# A nanobody interface with a Streptomyces alpha/beta fold hydrolase

The target was this Streptomyces alpha/beta fold hydrolase sequence, possibly a single domain: MSELSISTGAGVFDAMVSGPPEGRPVLLLHGFPQTGLVWQRQVAALAARGYRVVAPDQRGYSAGARPQRPEDYRIGLLVDDVVAITEELGWPEFDLVGHDW

The starting binder was a 119-residue nanobody: QVQLVESGGGLVQAGGSLRLSCAASGITIYYSLLGWYRQAPGKERELVAGILIKIDRTYYADSVKGRFTISRDNAKNTVYLQMNSLKPEDTAVYYCAAIKIGGGAKLYWGQGTQVTVSS

Backbone model:
Amino acid sequence: MSELSISTGAGVFDAMVSGPPEGRPVLLLHGFPQTGLVWQRQVAALAARGYRVVAPDQRGYSAGARPQRPEDYRIGLLVDDVVAITEELGWPEFDLVGHDW
Amino acid sequence: QVQLVESGGGLVQAGGSLRLSCAASGITIYYSLLGWYRQAPGKERELVAGILIKIDRTYYADSVKGRFTISRDNAKNTVYLQMNSLKPEDTAVYYCAAIKIGGGAKLYWGQGTQVTVSS
């Protein structure tokens, strides 16, 4: 399990990354922007099954910025964020999993 | 196969209203992230409004807040954009976009519908 910085036009996302590089791609999004600890069990389970898993930090683009209610703050940006992240990763198709959705 | 079909565009005078529709087939909008984008000639495409239908959460770009409203009819598998108080700078091709939640997610686009606002 490693960390990756994903640079987009909207900002830089730190992400937890695991699994074989050619595994079936999975993007994990949380309903609350959190660090990677929230995803550790899910990431490990999916990686062990051969998926390539990316779980971005959803706290915000700017250092120190924090939305009052993360799910409300990020809805429209989640569409653009998913597009920007998956384009940078080279993922034309992927599984999208949302916690608390 | 997934298809998104926009309708409702046209020519309208400044201050007027239009309602755009995005009829989806091949995906269920309830389990999707949907957005309305627009692109004017010579400009970058921009997200105007978005919705995550399952939790009923919406987003609006600052340039359209208070004037545009995104909504849906799950039974018709259709998303709408009500555009009020239209300005010439709202002139663009408007596109519906969707990303389904779950397996095999990818970005789907409609063909677009032209909105022209005259002064």

In the starting model, CDR1, CDR2 and the framework covered the target's helical surface from I75 to V83, while CDR3 ran along target residues E93 to L96. Both CDR2 and CDR3 reached target W101. Numbering is sequential along each chain rather than by an antibody scheme, and all mutations are in the binder. Every structure and binding outcome was predicted from a modeled interface, not measured.

## The CDR2 and CDR3 contacts

The first mutant combined L34I, L52H, A105R and L107I. L34 had grazed target V79, L52 lay against target I75 and W101, A105 paired its backbone with target F94, and L107 contacted target V83. Predicted affinity moved sharply downward from the starting design, which remained the current lead. No reliable pose emerged, although larger polar groups at 52 and 105 may have suited their hydrophobic neighbors poorly.

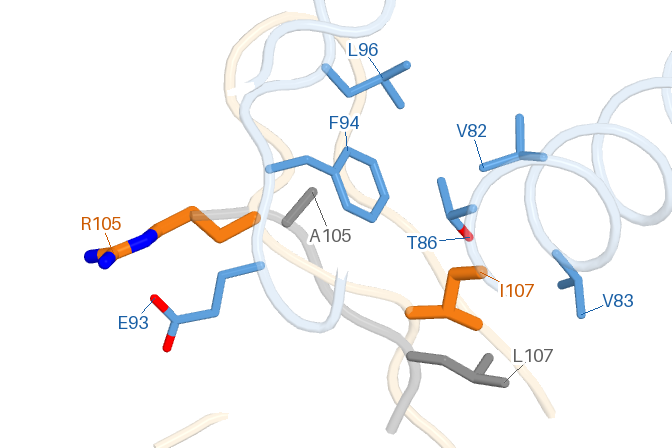
A105R and L107I near target V83, F94 and L96, with old side chains gray, new ones orange and target residues blue. Here and below, any dashes link polar atoms that lie close in one sampled model; some don't hold up in repeat predictions, and the text doesn't count them.

I101M and G104Y altered a contact with target W101 and a residue whose backbone hydrogen-bonded to target D95. The mutant showed a predicted loss in affinity relative to the current lead. Its placement was uncertain, leaving the cause open.

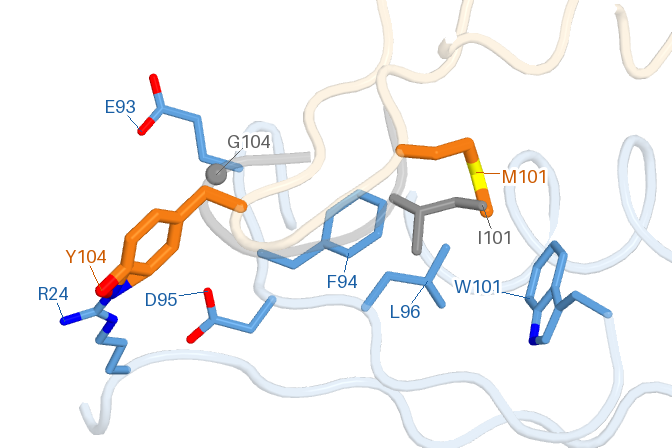
G104Y and I101M near target F94, D95 and W101.

R57W, T58F, I99R and G104W came next. R57, I99 and G104 had met target I75, V82 and D95, respectively, while T58 had no stable partner. The modeled interface became much weaker. No dependable pose was found, but placing a charge against nonpolar V82 was one plausible cost.

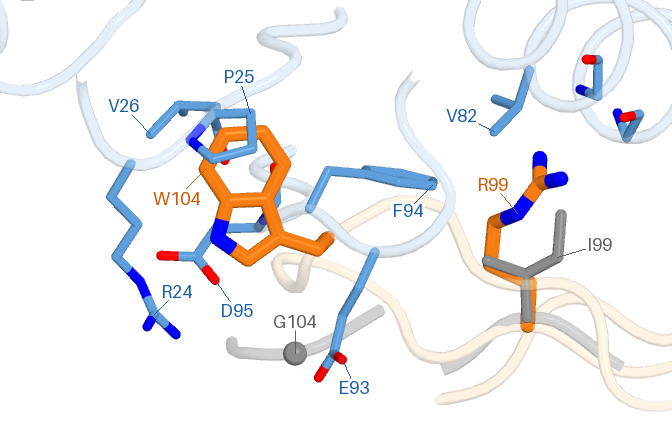
G104W and I99R, overlaid on the earlier pose, near target V82, F94 and D95.

## The helical face and adjoining strand

L52I and G104N changed the leucine against target I75 and W101 and the glycine bonded to target D95. The predicted complex was about as tight as with the current lead, which was kept. N104 retained that bond and added hydrogen bonds to target R24 and the F94 backbone, whereas I52 only brushed target L77. Gains and losses may have canceled.

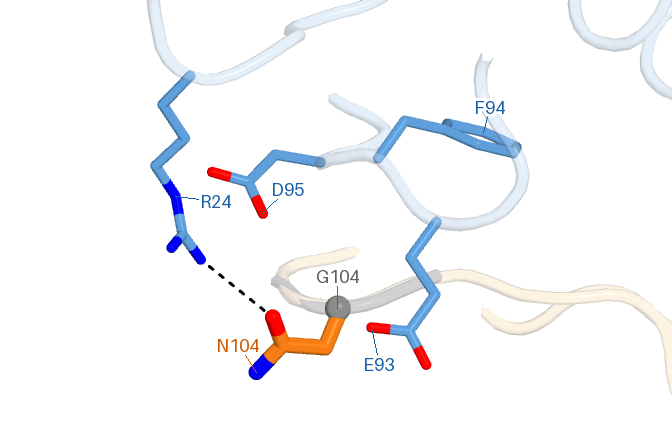
G104N beside target R24, F94 and D95.

L52I was then paired with Y59Q, replacing a tyrosine that rested on target G76. This pushed predicted binding essentially nowhere, and neither mutation was retained. I52 touched target W101 but not I75, and Q59 met target L78, suggesting an exchange of comparable contacts.

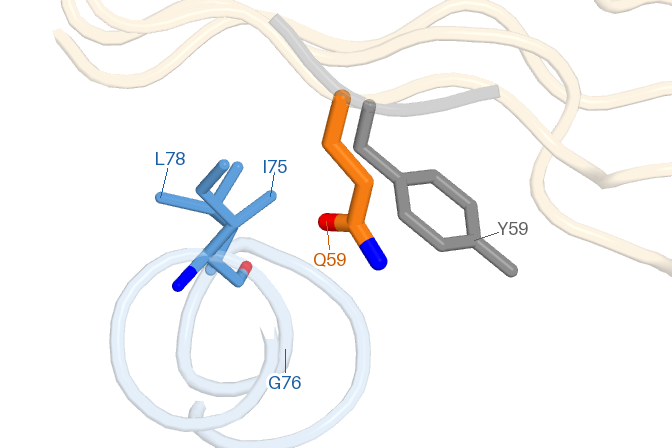
Y59Q beside target I75, G76 and L78.

I55D, Y59R, I99V and G104D altered contacts with target W101, G76, V82 and D95, respectively. Predicted affinity moved downward. The model gave no trustworthy pose, though D104 might have been repelled by the target's acidic E93 and D95.

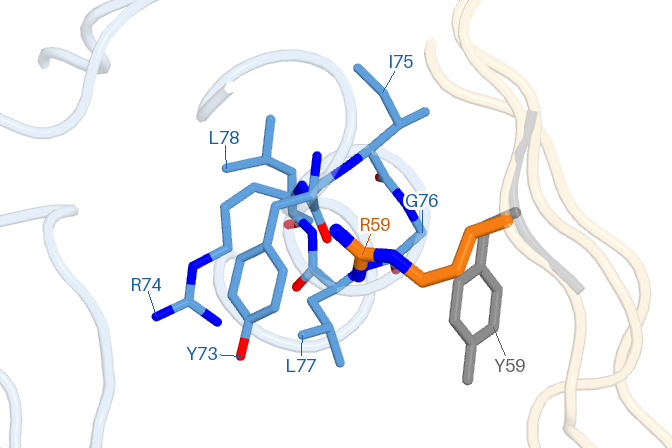
Y59R, overlaid on the earlier pose, near target R74, G76 and L78.

L33P and L52F replaced the leucines lying against target V79 and against target I75 and W101. The mutant showed a large predicted loss in affinity and could not be placed reliably. Proline may have distorted CDR1, or a ring at 52 may have fitted poorly, as with histidine earlier.

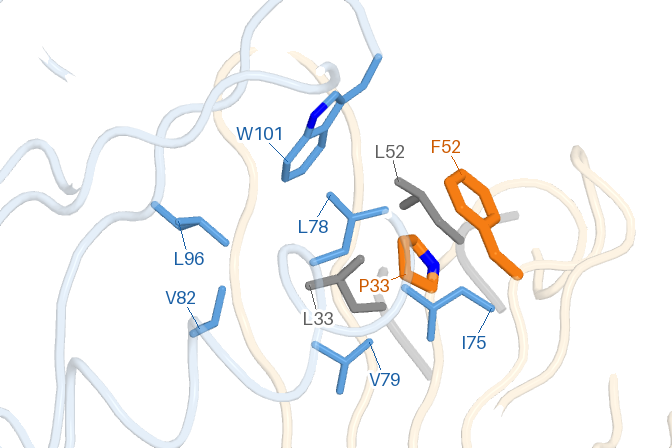
L33P and L52F near target I75, V79 and W101.

## The CDR3 turn and its surroundings

T58S changed a residue without a lasting target contact, and the accompanying G102S changed one that paired its backbone with target L96. The modeled interface became weaker. The pose was unresolved, but the turn may depend on backbone angles that glycine adopts most easily.

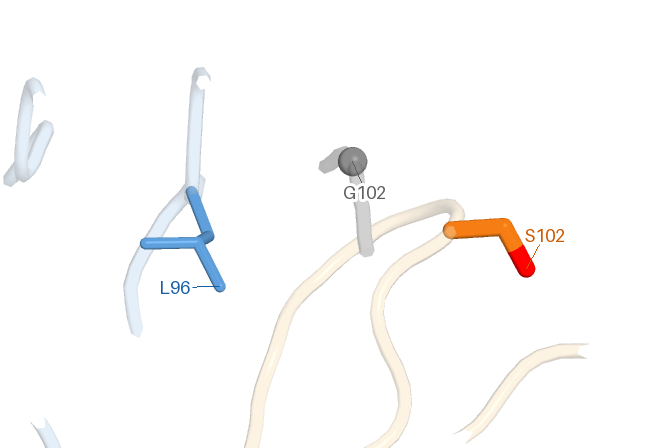
G102S beside target L96.

A105H and L107I replaced the residues against target F94 and V83. The predicted complex was much looser than with the current lead, and no convincing pose was obtained. Both A105 mutants so far had introduced bulk beside F94, but both also carried L107I, so the effects could not be separated.

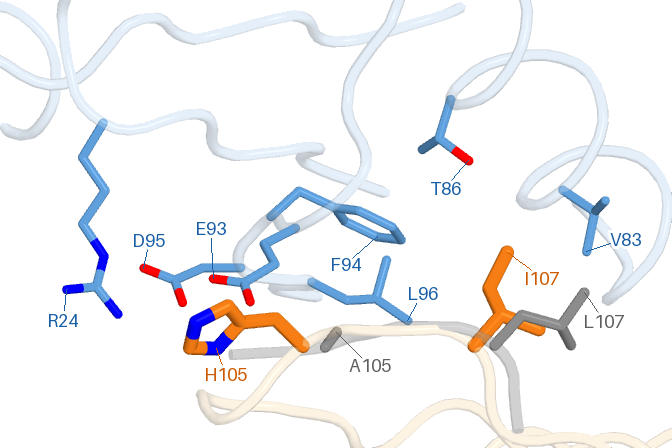
A105H and L107I near target V83, F94 and L96.

G103S and A105S changed a glycine skimming target R24, F94 and D95 and the alanine paired with F94. The pair pushed predicted binding upward, and this mutant became the current lead. Both serines kept their predecessors' contacts. Elsewhere, binder L33 and L52 gained target L77 and binder Y37 settled against target D80, while binder R57 and K106 lost target I75 and E93, respectively. Subtle reseating may explain the gain, but neither serine could be credited alone.

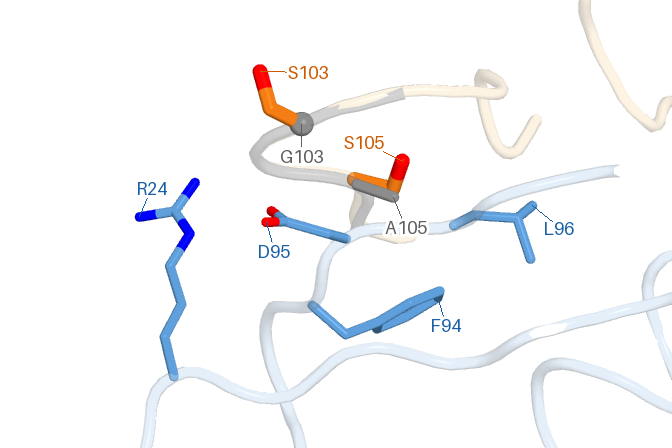
A105S and G103S near target R24, F94, D95 and L96.

G35K, R57G, G104D and S105G were applied to this new lead. G35 had grazed target V79, R57 hydrogen-bonded to the backbone of target G31, and G104 and S105 bonded to target D95 and F94. Predicted affinity moved far downward. Without a credible pose, lysine near a nonpolar surface, aspartate near an acidic one and added flexibility all remained possible causes.

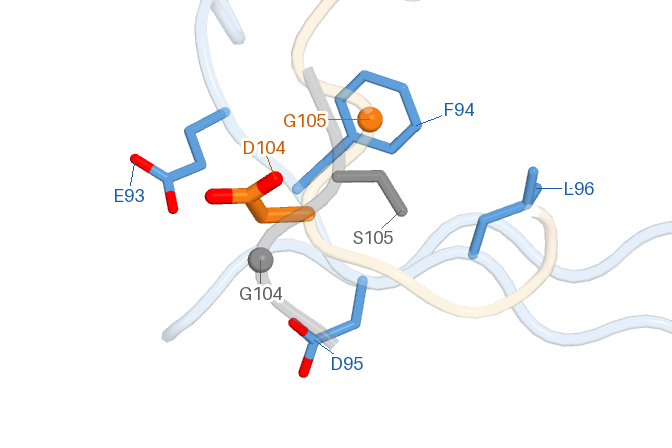
S105G and G104D, overlaid on the earlier pose, near target E93, F94 and D95.

G102L and S103F enlarged the residue paired with target L96 and its neighbor, which lightly touched target R24, F94 and D95. The mutant showed a predicted loss in affinity. The contacts were unchanged and did not explain this, although the result again fitted a preference for glycine at 102.

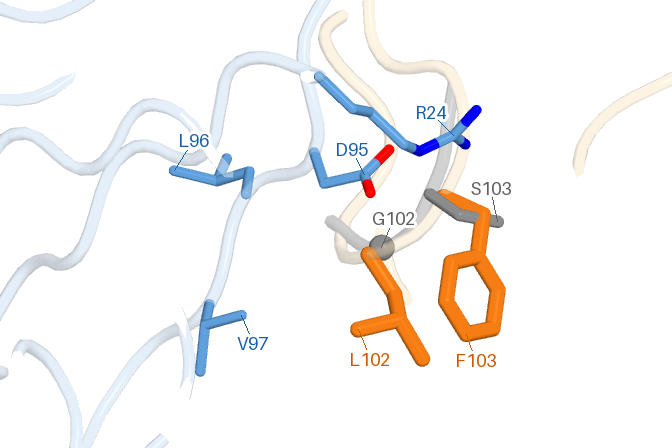
G102L and S103F near target R24, D95 and L96.

I55R, S103P, G104R and L107I were tested together. I55 had contacted target W101, S103 skirted target R24, F94 and D95, G104 bonded to D95, and L107 met target V83. The modeled interface became stronger, and all four mutations entered the current lead.

R55 kept the W101 contact and added a hydrogen bond to its backbone. R104 retained the D95 bond and reached target E93, despite approaching the like-charged target R24. P103 and I107 preserved the earlier contacts, and binder R45 gained a salt bridge with target E87. Positive charge on this acidic surface and a stiffer turn may have helped, though no mutation was isolated. The presence of L107I here pointed to position 105 as the likelier problem in the A105R and A105H mutants.

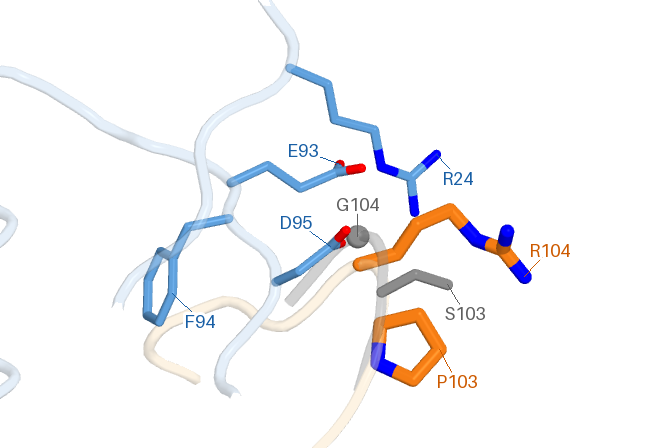
G104R and S103P near target R24, E93, F94 and D95.

## The hydrophobic patch and its edges

L33F, R57Y, I101F and S105F introduced aromatic rings. L33 had contacted target L78, V79 and W101, while R57, I101 and S105 met target I75, W101 and F94, respectively. The predicted complex was much looser than with the current lead. F105 additionally reached target L96, H99 and W101, and Y57 bonded to the target's I75 and G76 backbone. However, the pose shifted, and binder L33's replacement and L52 both lost W101. The added bulk probably displaced the binder from a better fit.

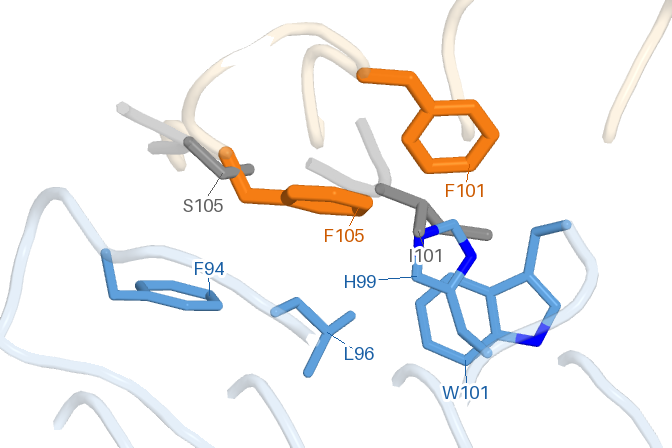
S105F and I101F near target F94, L96, H99 and W101.

R55G removed a side chain that contacted and hydrogen-bonded to target W101, while I107L restored leucine against target V83. Together they pushed predicted binding steeply downward. G55 had no steady partner, binder L33 lost target L78 and W101, and the salt bridge to target E87 disappeared. Because L107 still reached V83 and had served in earlier leads, R55G was the likelier cause.

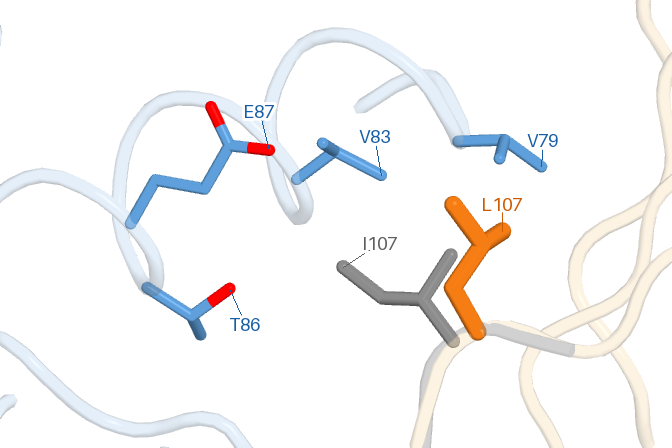
I107L near target V79, V83 and E87.

G35Y and K106H replaced a glycine just touching target V79 and a lysine against target E93. Predicted affinity moved sharply downward. Y35 contacted V79 and bonded to the target's I75 backbone, and H106 kept E93, but the pose shifted and binder L33 lost target L78 and V79. Together with G35K, this suggested little room at position 35.

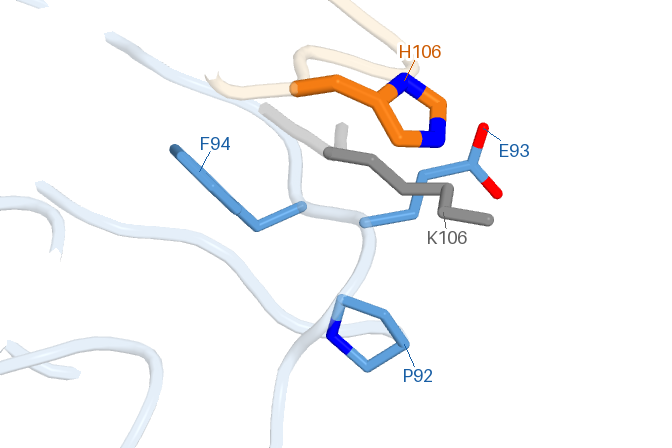
K106H beside target P92, E93 and F94.

## The assembled interface

The best design carried I55R, G103P, G104R, A105S and L107I relative to the start. It was predicted to bind far better, with moderate confidence in the modeled interface.

Its sequence was: QVQLVESGGGLVQAGGSLRLSCAASGITIYYSLLGWYRQAPGKERELVAGILIKRDRTYYADSVKGRFTISRDNAKNTVYLQMNSLKPEDTAVYYCAAIKIGPRSKIYWGQGTQVTVSS

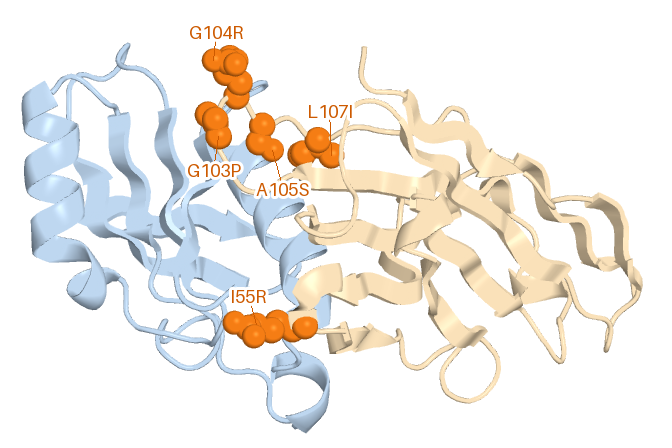
The final complex, with the target pale blue, the binder pale orange and side chains differing from the start as orange spheres.

The predictions favored aliphatic side chains at binder positions 33, 52, 99, 101 and 107, covering target I75, L78, V79, V82, V83 and W101. They also favored CDR3 backbone bonds to target F94, D95 and L96, with glycine at 102 and a small alanine or serine at 105. Proline at 103 and arginine at 104 suited the turn in combination.

Long, basic side chains at binder 54 and 55 could both lie against target W101 and bond to its backbone. At the polar rim, binder Y37, R45, Y59, D62 and K65 complemented target D80, E87, D72, R69 and E71, respectively.

Although these lessons came from combined mutations, the predictions argued against bulk at binder 35, 102 and 105, rings at 33 and 52, aspartate at 104 and removal of the side chain at 55. New local contacts did not compensate when the surrounding fit was disturbed.